# A Helical Minibinder on a Carrier Domain from Entotheonella factor

The surface this binder covers belongs to a carrier domain-containing protein from Entotheonella factor. It is made of short helices and adjoining loops, where aliphatic and aromatic side chains lie among small hydroxyl groups and acidic residues. All structures and changes in binding described here are computed, and none has been confirmed by measurement.

Target sequence: MTIRETVLHYLAEVVTDYASFRLPDDVTDATKLDAFWLDSVVYTAFISRLEEALGYIPPSILEGPLFPETIGDLVGIYEGAVKE

Starting binder, 94 residues: SLKAIQVMFAFLKHQIETGAPPIEQVSSSLNLIALMLELASPRDARRLRELARKLERVRGRSEAEQQAAVNEAHAFLRQVLERLIRADRRRRSQ

In silico complex, binder last:
Amino acid sequence: MTIRETVLHYLAEVVTDYASFRLPDDVTDATKLDAFWLDSVVYTAFISRLEEALGYIPPSILEGPLFPETIGDLVGIYEGAVKE
Amino acid sequence: SLKAIQVMFAFLKHQIETGAPPIEQVSSSLNLIALMLELASPRDARRLRELARKLERVRGRSEAEQQAAVNEAHAFLRQVLERLIRADRRRRSQ
């Protein structure tokens, strides 16, 4: 699976598990993460699942200063961190 | 774990900086972080719970009073996180 496919897979899983909500079929890279009613607990669970699947957490997720607001922002952060 | 605390802090920092967090969400986050720190840093955990109670007391007061309490909680969280990161970096460099 690509990084994007992995992000979408675990986003759908977390949204289902914590909110009983199905990820819409029409999500895009521009889709905002707050559309899925993520709070600090749900967001942390999501990042933890991504760490399990991908083996790392990008430093910008841990330290900032930029926060990923969209699916594309998050995917781009993970793709950029692979070069480390 | 430190990474979980860092992720929660990054989310909370973003909410505070965009001016949007409900007092209840900030208070709940402080209590959760306090639970995660209970064994490793019991003084920090106690302070976080005190700040969470202060946030509950300012509910229904002016926006300025509520924002001041949120800013105080954020400043303390920043200090805790900074100490945790420094301690973690020292362990890794040995």
């Amino acid at each position: 699976m690509t990084i994007r496919e992995t992000v979408l897979h675990y986003l759908a899983e977390v949204v289902t598990d914590y909110a009983s909500f199905r990820l819409p079929d029409d999500v895009t890279d521009a889709t905002k993460l707050d559309a899925f009613w993520l709070d600090s607990v749900v967001y942390t669970a999501f990042i933890s699942r991504l760490e399990e699947a991908l083996g790392y957490i990008p430093p910008s997720i841990l330290e900032g200063p930029l926060f990923p607001e969209t699916i594309g922002d998050l995917v781009g952060i993970y793709e950029g961190a692979v070069k480390e | 774990s430190l990474k979980a605390i860092q992720v929660m802090f990054a989310f909370l920092k973003h909410q505070i900086e965009t001016g949007a967090p409900p007092i209840e969400q900030v208070s709940s986050s402080l209590n959760l972080i306090a639970l995660m720190l209970e064994l490793a840093s019991p003084r920090d955990a106690r302070r976080l719970r005190e700040l969470a109670r202060k946030l509950e007391r300012v509910r229904g007061r002016s926006e300025a009073e509520q924002q001041a309490a949120v800013n105080e909680a954020h400043a303390f969280l920043r200090q805790v996180l900074e100490r945790l990161i420094r301690a973690d970096r020292r362990r890794r460099s040995q």

The binder initially engages mainly through helix 1. Its Lys3 pairs with target Glu51, Val7 rests against target Tyr43, Thr44 and Ile47, and Phe11 lies among target Leu38, Asp39, Ser40, Tyr43 and Phe67. Each candidate is made from, and compared with, the best design so far, called the reference.

## 1. p.His74Phe

In the p.His74Phe variant, the bond with the target is predicted to be stronger than in the starting design. Neither side chain at this helix 4 position keeps steady contact with the target, so the contacts do not explain the gain. A more hydrophobic ring might steady the binder's own fold. This candidate becomes the reference.

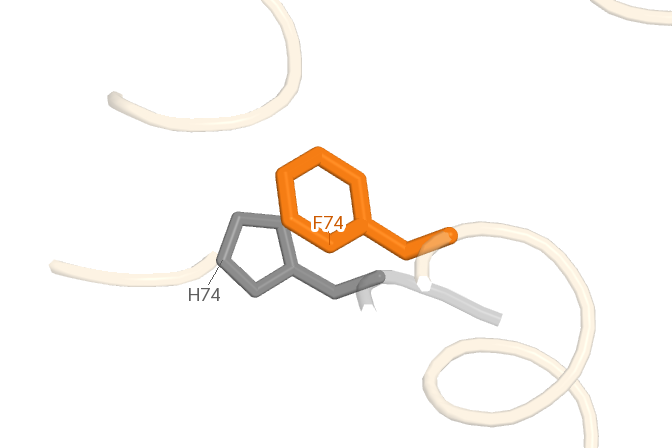
The p.His74Phe site has no target residue near enough to draw; close-ups show old side chains in gray, new ones in orange and target residues in blue. Dashes in these pictures mark polar contacts in a single prediction; the description keeps to bonds found in a majority of the models.

## 2. p.Met8Phe

Once p.Met8Phe is in the sequence, affinity is expected to be lower. In helix 1, Met8 lies against target Thr44, whereas Phe8 meets Ser40 and Val41. The binder also loses the contact of Gln25 with target Asp39 and the hydrogen bond from Ser29 to target Ser40. A rigid ring may fit less easily here than a flexible chain, disturbing its neighbors. Met8 stays.

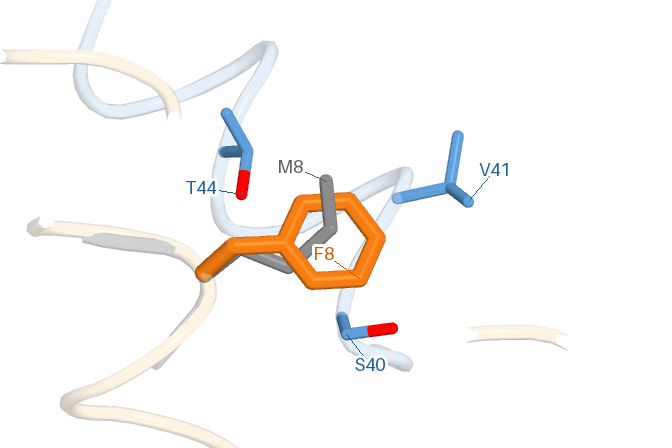
The p.Met8Phe replacement with target Ser40, Val41 and Thr44.

## 3. p.Ser27Asn

Against the target, the p.Ser27Asn form is predicted to perform on a par with the reference. This helix 2 position has no lasting target contact with either small polar residue. Elsewhere, binder His14 picks up target Glu69, without evident benefit. The reference is unchanged.

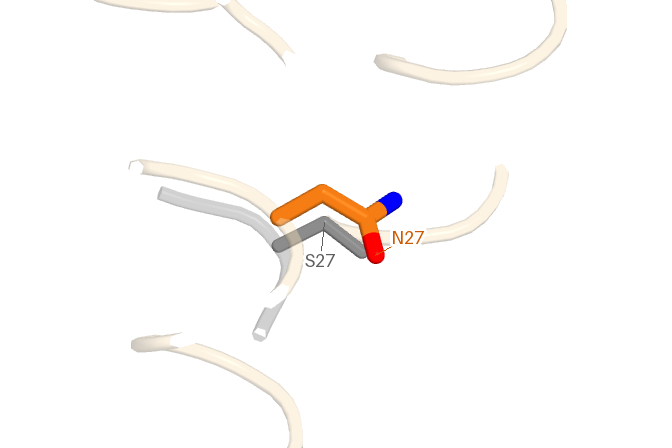
The p.Ser27Asn site, with no target residue within drawing range.

## 4. p.His14Met

With p.His14Met in place, modelled binding to the target is weaker than for the reference. Both residues touch target Phe67 from helix 1, so no lost contact accounts for the decline. Histidine's flat, polar ring may better suit a site with an aromatic residue and the acidic Glu69 close by. His14 is retained.

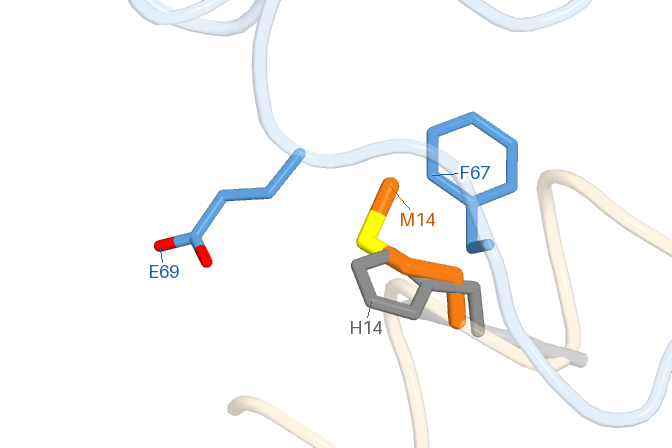
The p.His14Met replacement near target Phe67 and Glu69.

## 5. p.Lys3Tyr

Following p.Lys3Tyr, this binder is predicted to bind the target more weakly. Lys3, near the start of helix 1, lies along target Ile57 and Leu62 and forms a salt bridge with Glu51. Tyrosine preserves the hydrophobic contacts but has no positive charge, and the missing bridge is the likely cost. Lys3 remains.

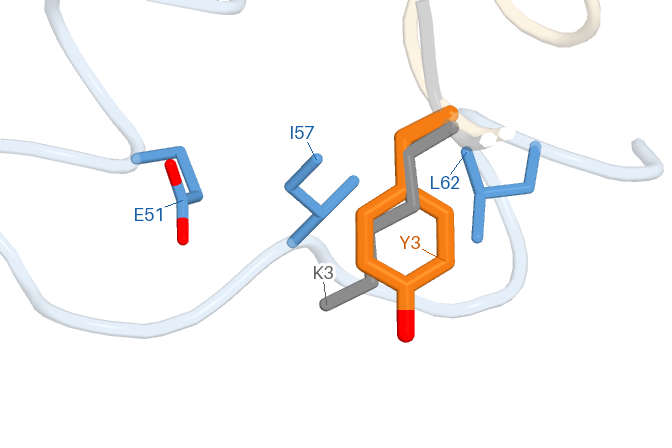
The p.Lys3Tyr replacement with target Glu51, Ile57 and Leu62.

## 6. p.Lys3Arg

In the p.Lys3Arg variant, the computed bond with the target is about as strong as in the reference. Arginine reproduces both the salt bridge to target Glu51 and the packing against Ile57 and Leu62. Together with the tyrosine result, this suggests that the position needs a positive charge on a long stem. The reference keeps its lysine.

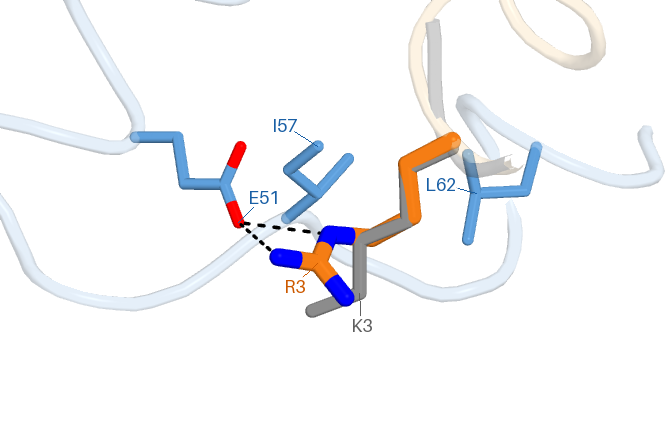
The p.Lys3Arg replacement beside target Glu51, Ile57 and Leu62.

## 7. p.Ala10Ser

Once p.Ala10Ser is in the sequence, predicted affinity is essentially unchanged. Ala10, in helix 1, only grazes target Ile61, Leu62 and Phe67. Serine hydrogen-bonds to the backbone of Ile61 and Leu62, and binder His14 gains contact with target Glu69. The new bonds may merely repay the cost of taking polar groups away from water. The replacement is not adopted.

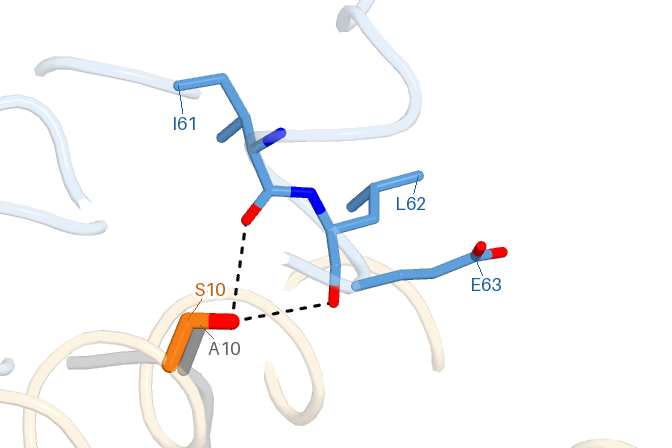
The p.Ala10Ser replacement next to target Ile61, Leu62 and Glu63.

## 8. p.Met8Ser

Against the target, the p.Met8Ser form is expected to do about as well as the reference. Methionine's packing against target Thr44 gives way to a hydrogen bond with the same residue, and binder His14 again reaches target Glu69. A small polar side chain thus seems an even exchange at this partly polar patch. Met8 is kept.

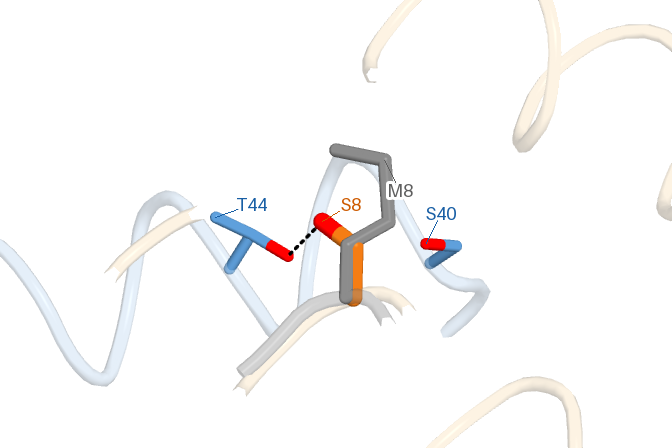
The p.Met8Ser replacement with target Ser40 and Thr44.

## 9. p.Lys3Arg, p.Phe11Gln and p.His14Arg

With p.Lys3Arg, p.Phe11Gln and p.His14Arg in place, predicted binding is far weaker than for the reference. The candidate has no reliable bound arrangement, so its contacts cannot be read. Since Arg3 is tolerated alone, suspicion falls on the other replacements. They remove the Phe11 ring from target Asp39, Ser40, Tyr43 and Phe67, and the His14 ring from Phe67, but their effects cannot be separated. The reference stands.

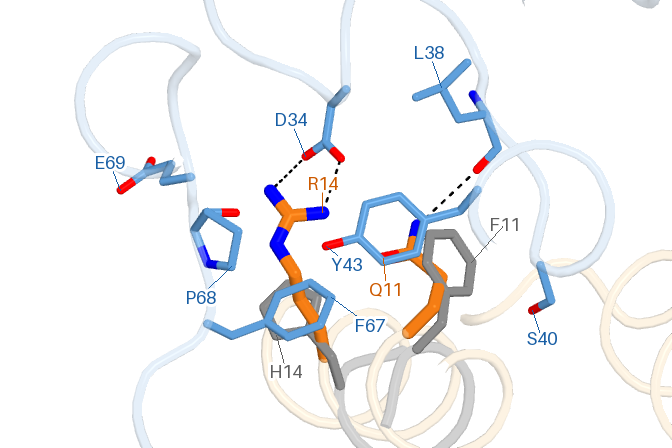
The p.Phe11Gln and p.His14Arg replacements among target residues including Ser40, Tyr43, Phe67 and Glu69.

## 10. p.Lys3Val, p.Phe11Ile and p.Leu12His

Following p.Lys3Val, p.Phe11Ile and p.Leu12His, this binder is expected to bind much more weakly. Its position on the target becomes uncertain. Valine cannot pair with target Glu51, isoleucine lacks a flat face for target Tyr43 and Phe67, and histidine displaces a leucine that touches target Ser40. Any of these helix 1 changes could contribute, and none is kept.

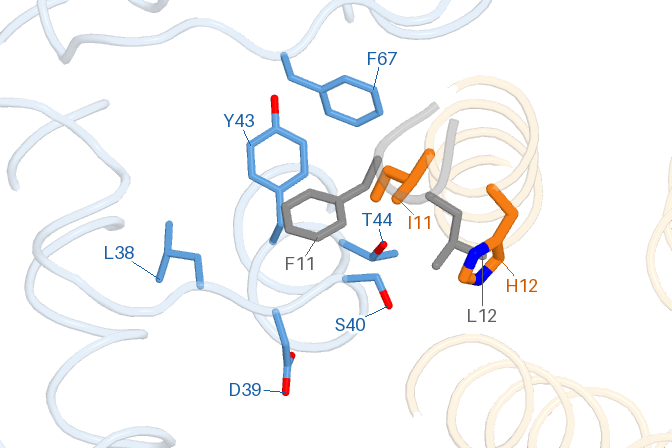
The p.Phe11Ile and p.Leu12His replacements near target Asp39, Ser40, Tyr43 and Phe67.

## 11. p.Gln6Val, p.Leu12Phe and p.His14Phe

In the variant carrying p.Gln6Val, p.Leu12Phe and p.His14Phe, the modelled bond with the target is far weaker than in the reference. The original helix 1 residues touch target Leu62, Ser40 and Phe67, respectively, while the candidate cannot be placed with confidence. Keeping Lys3 and Phe11 is apparently not enough when their neighbors change, though no single cause can be identified. The candidate is set aside.

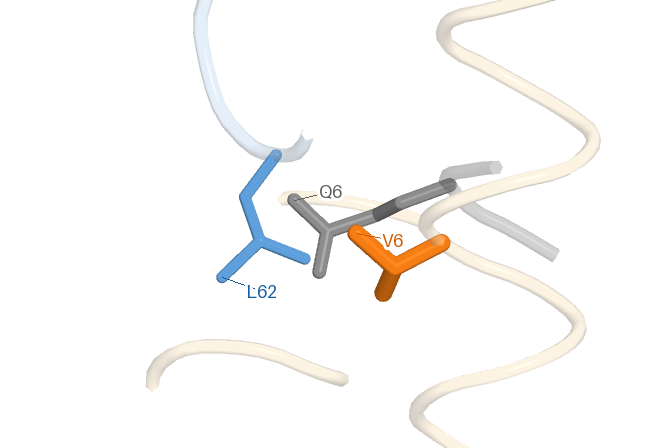
The p.Gln6Val replacement beside target Leu62.

## 12. p.Phe11Leu, p.His14Leu and p.Leu32Met

Once p.Phe11Leu, p.His14Leu and p.Leu32Met are in the sequence, computed affinity is much lower. No dependable model of the complex emerges. The binder loses both rings that meet target Phe67, along with the helix 2 leucine that touches target Val41. All the new residues are hydrophobic, which suggests that hydrophobicity cannot substitute for shape, although individual effects remain unknown. The reference is retained.

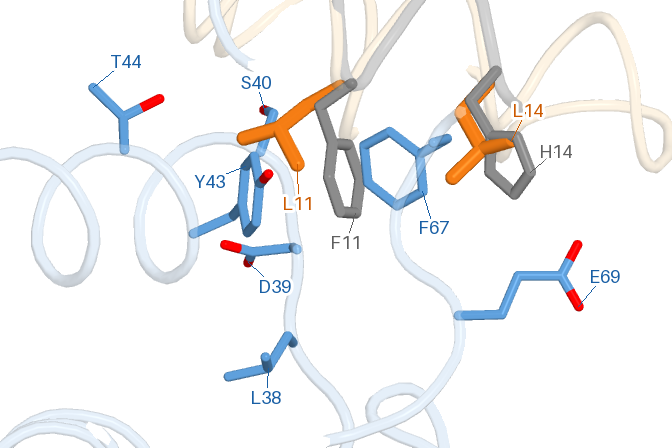
The p.Phe11Leu and p.His14Leu replacements, with the variant laid onto the earlier design's pose, near target Tyr43, Phe67 and Glu69.

## 13. p.Ala4Lys

Against the target, the p.Ala4Lys form is predicted to perform better than the reference. Ala4, in helix 1, scarcely reaches target Thr44, whereas the longer lysine settles against it. The added packing plausibly helps, and a positive charge may suit this acidic target, although Lys4 forms no salt bridge. Binder His14 also gains target Glu69, but that contact appears in neutral candidates too. This candidate is the new reference.

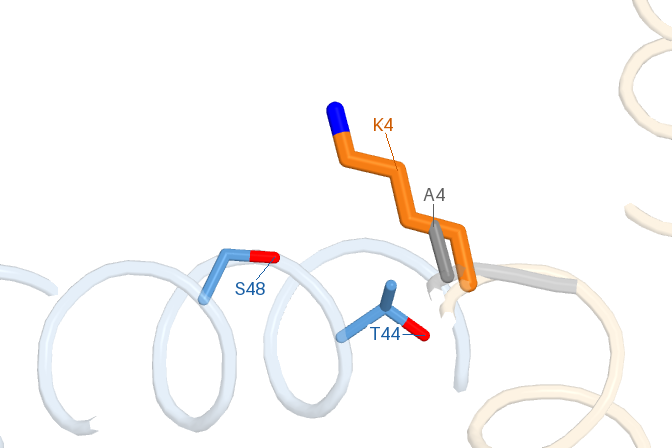
The p.Ala4Lys replacement with target Thr44 and Ser48.

## 14. p.Met8Tyr

With p.Met8Tyr in place, binding is predicted to be far weaker than for the reference. Tyrosine keeps the contact with target Thr44 and extends to Ser40 and Val41, while binder Leu12 loses touch with target Ser40. Both aromatic residues tried here fare poorly whereas serine is tolerated, so a bulky ring probably crowds the site. Met8 stays.

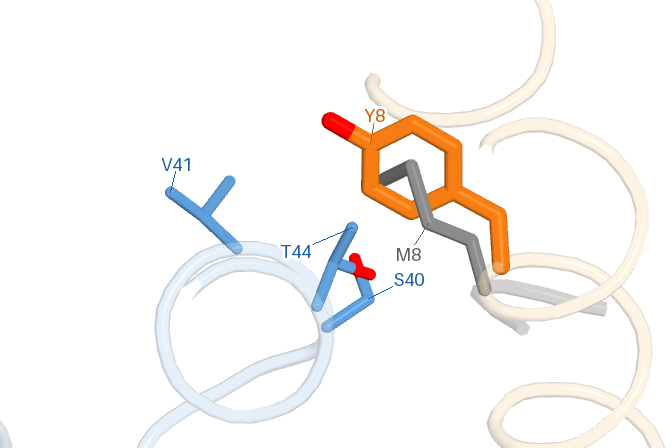
The p.Met8Tyr replacement against target Ser40, Val41 and Thr44.

## 15. p.Ala10Asn, p.Ser27Asn and p.Gln79Arg

Following p.Ala10Asn, p.Ser27Asn and p.Gln79Arg, this binder is predicted to bind much more strongly. Where Ala10 only brushes target Ile61 and Phe67, Asn10 hydrogen-bonds to the backbone of Ile61 and Leu62. Positions 27 and 79, the latter in helix 4, have no steady target contact before or after. Binder Asn31 now hydrogen-bonds to target Ser40 and packs against Val41, while binder Leu12 and Ser29 release Ser40, and binder Gln25 leaves target Asp39.

Asn10 is a tempting explanation, but Ser10 bonds to the same backbone without a predicted gain, and Asn27 alone is neutral in an earlier reference. The credit belongs to the combination, which becomes the reference.

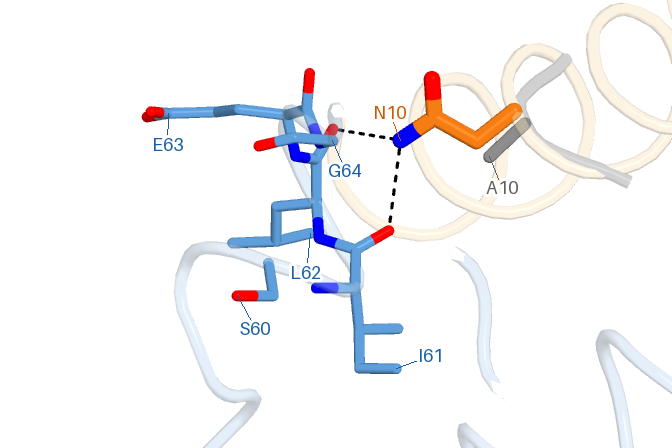
The p.Ala10Asn replacement along target residues Ser60 to Gly64.

## 16. p.Gln6Arg

In the p.Gln6Arg variant, the predicted bond with the target is about as strong as in the reference. Arginine keeps glutamine's contact with target Leu62 and adds a salt bridge to Glu63, while binder Lys3 slips off target Leu62. The changes may cancel, or the bridge may be worth little in competition with water. Gln6 remains.

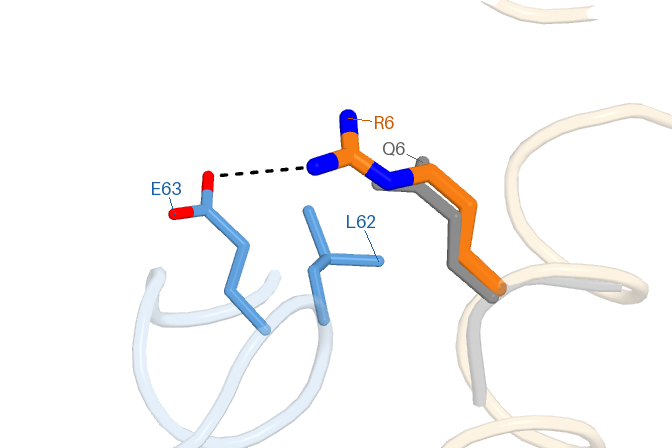
The p.Gln6Arg replacement with target Leu62 and Glu63.

## 17. p.Lys4Val, p.Val7Ala and p.Asn10Thr

Once p.Lys4Val, p.Val7Ala and p.Asn10Thr are in the sequence, expected affinity is far lower. Position 4 shifts from target Thr44 to Ser48. Val7 packs against target Tyr43, Thr44 and Ile47, but alanine only skims the surface. Thr10 touches target Leu62 and bonds to its backbone, but loses the bond to Ile61.

Binder Lys3 also parts from target Glu51 and Ile57, and binder Phe11 from target Asp39. New contacts of binder Phe11, Ser29 and Leu32 with target Trp37, Ser40 and Val41, respectively, do not compensate. The shorter side chains may together reseat helix 1. None is carried forward.

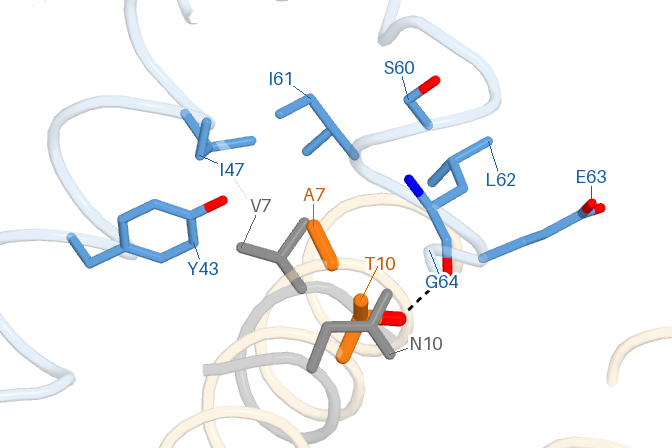
The p.Asn10Thr and p.Val7Ala replacements with target residues including Tyr43, Ile47, Ile61 and Leu62.

## What the target wants from a binder

The best design is candidate 15, which carries p.Ala4Lys, p.Ala10Asn, p.Ser27Asn, p.His74Phe and p.Gln79Arg. It is predicted to bind far better than the starting design, with a confidently modelled interface.

Final sequence: SLKKIQVMFNFLKHQIETGAPPIEQVNSSLNLIALMLELASPRDARRLRELARKLERVRGRSEAEQQAAVNEAFAFLRRVLERLIRADRRRRSQ

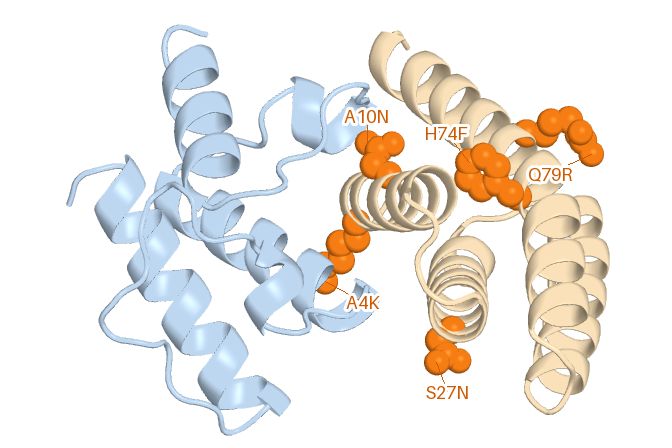
The final complex, with the target in pale blue, the binder in pale orange and side chains that differ from the start as orange spheres.

The predictions favor an interface carried by binder helix 1, with lysine or arginine at position 3 facing target Glu51, a lysine at position 4 reaching target Thr44, and histidine at position 14 beside target Phe67 and Glu69. Position 8 accepts methionine or serine, and position 6 glutamine or arginine. The favored design also has Val7 against target Tyr43 and Ile47, Phe11 against target Tyr43 and Phe67, and Asn10 bonded to the target backbone, although these preferences rest on combined replacements. Binder Asn31 supports them from helix 2 at target Ser40 and Val41.

The predictions disfavor aromatic rings at position 8, loss of the charge at position 3, methionine at position 14, and replacing several contacting residues at once. An added hydrogen bond or salt bridge does not by itself ensure a predicted gain, while a residue away from the interface, such as Phe74, can bring one.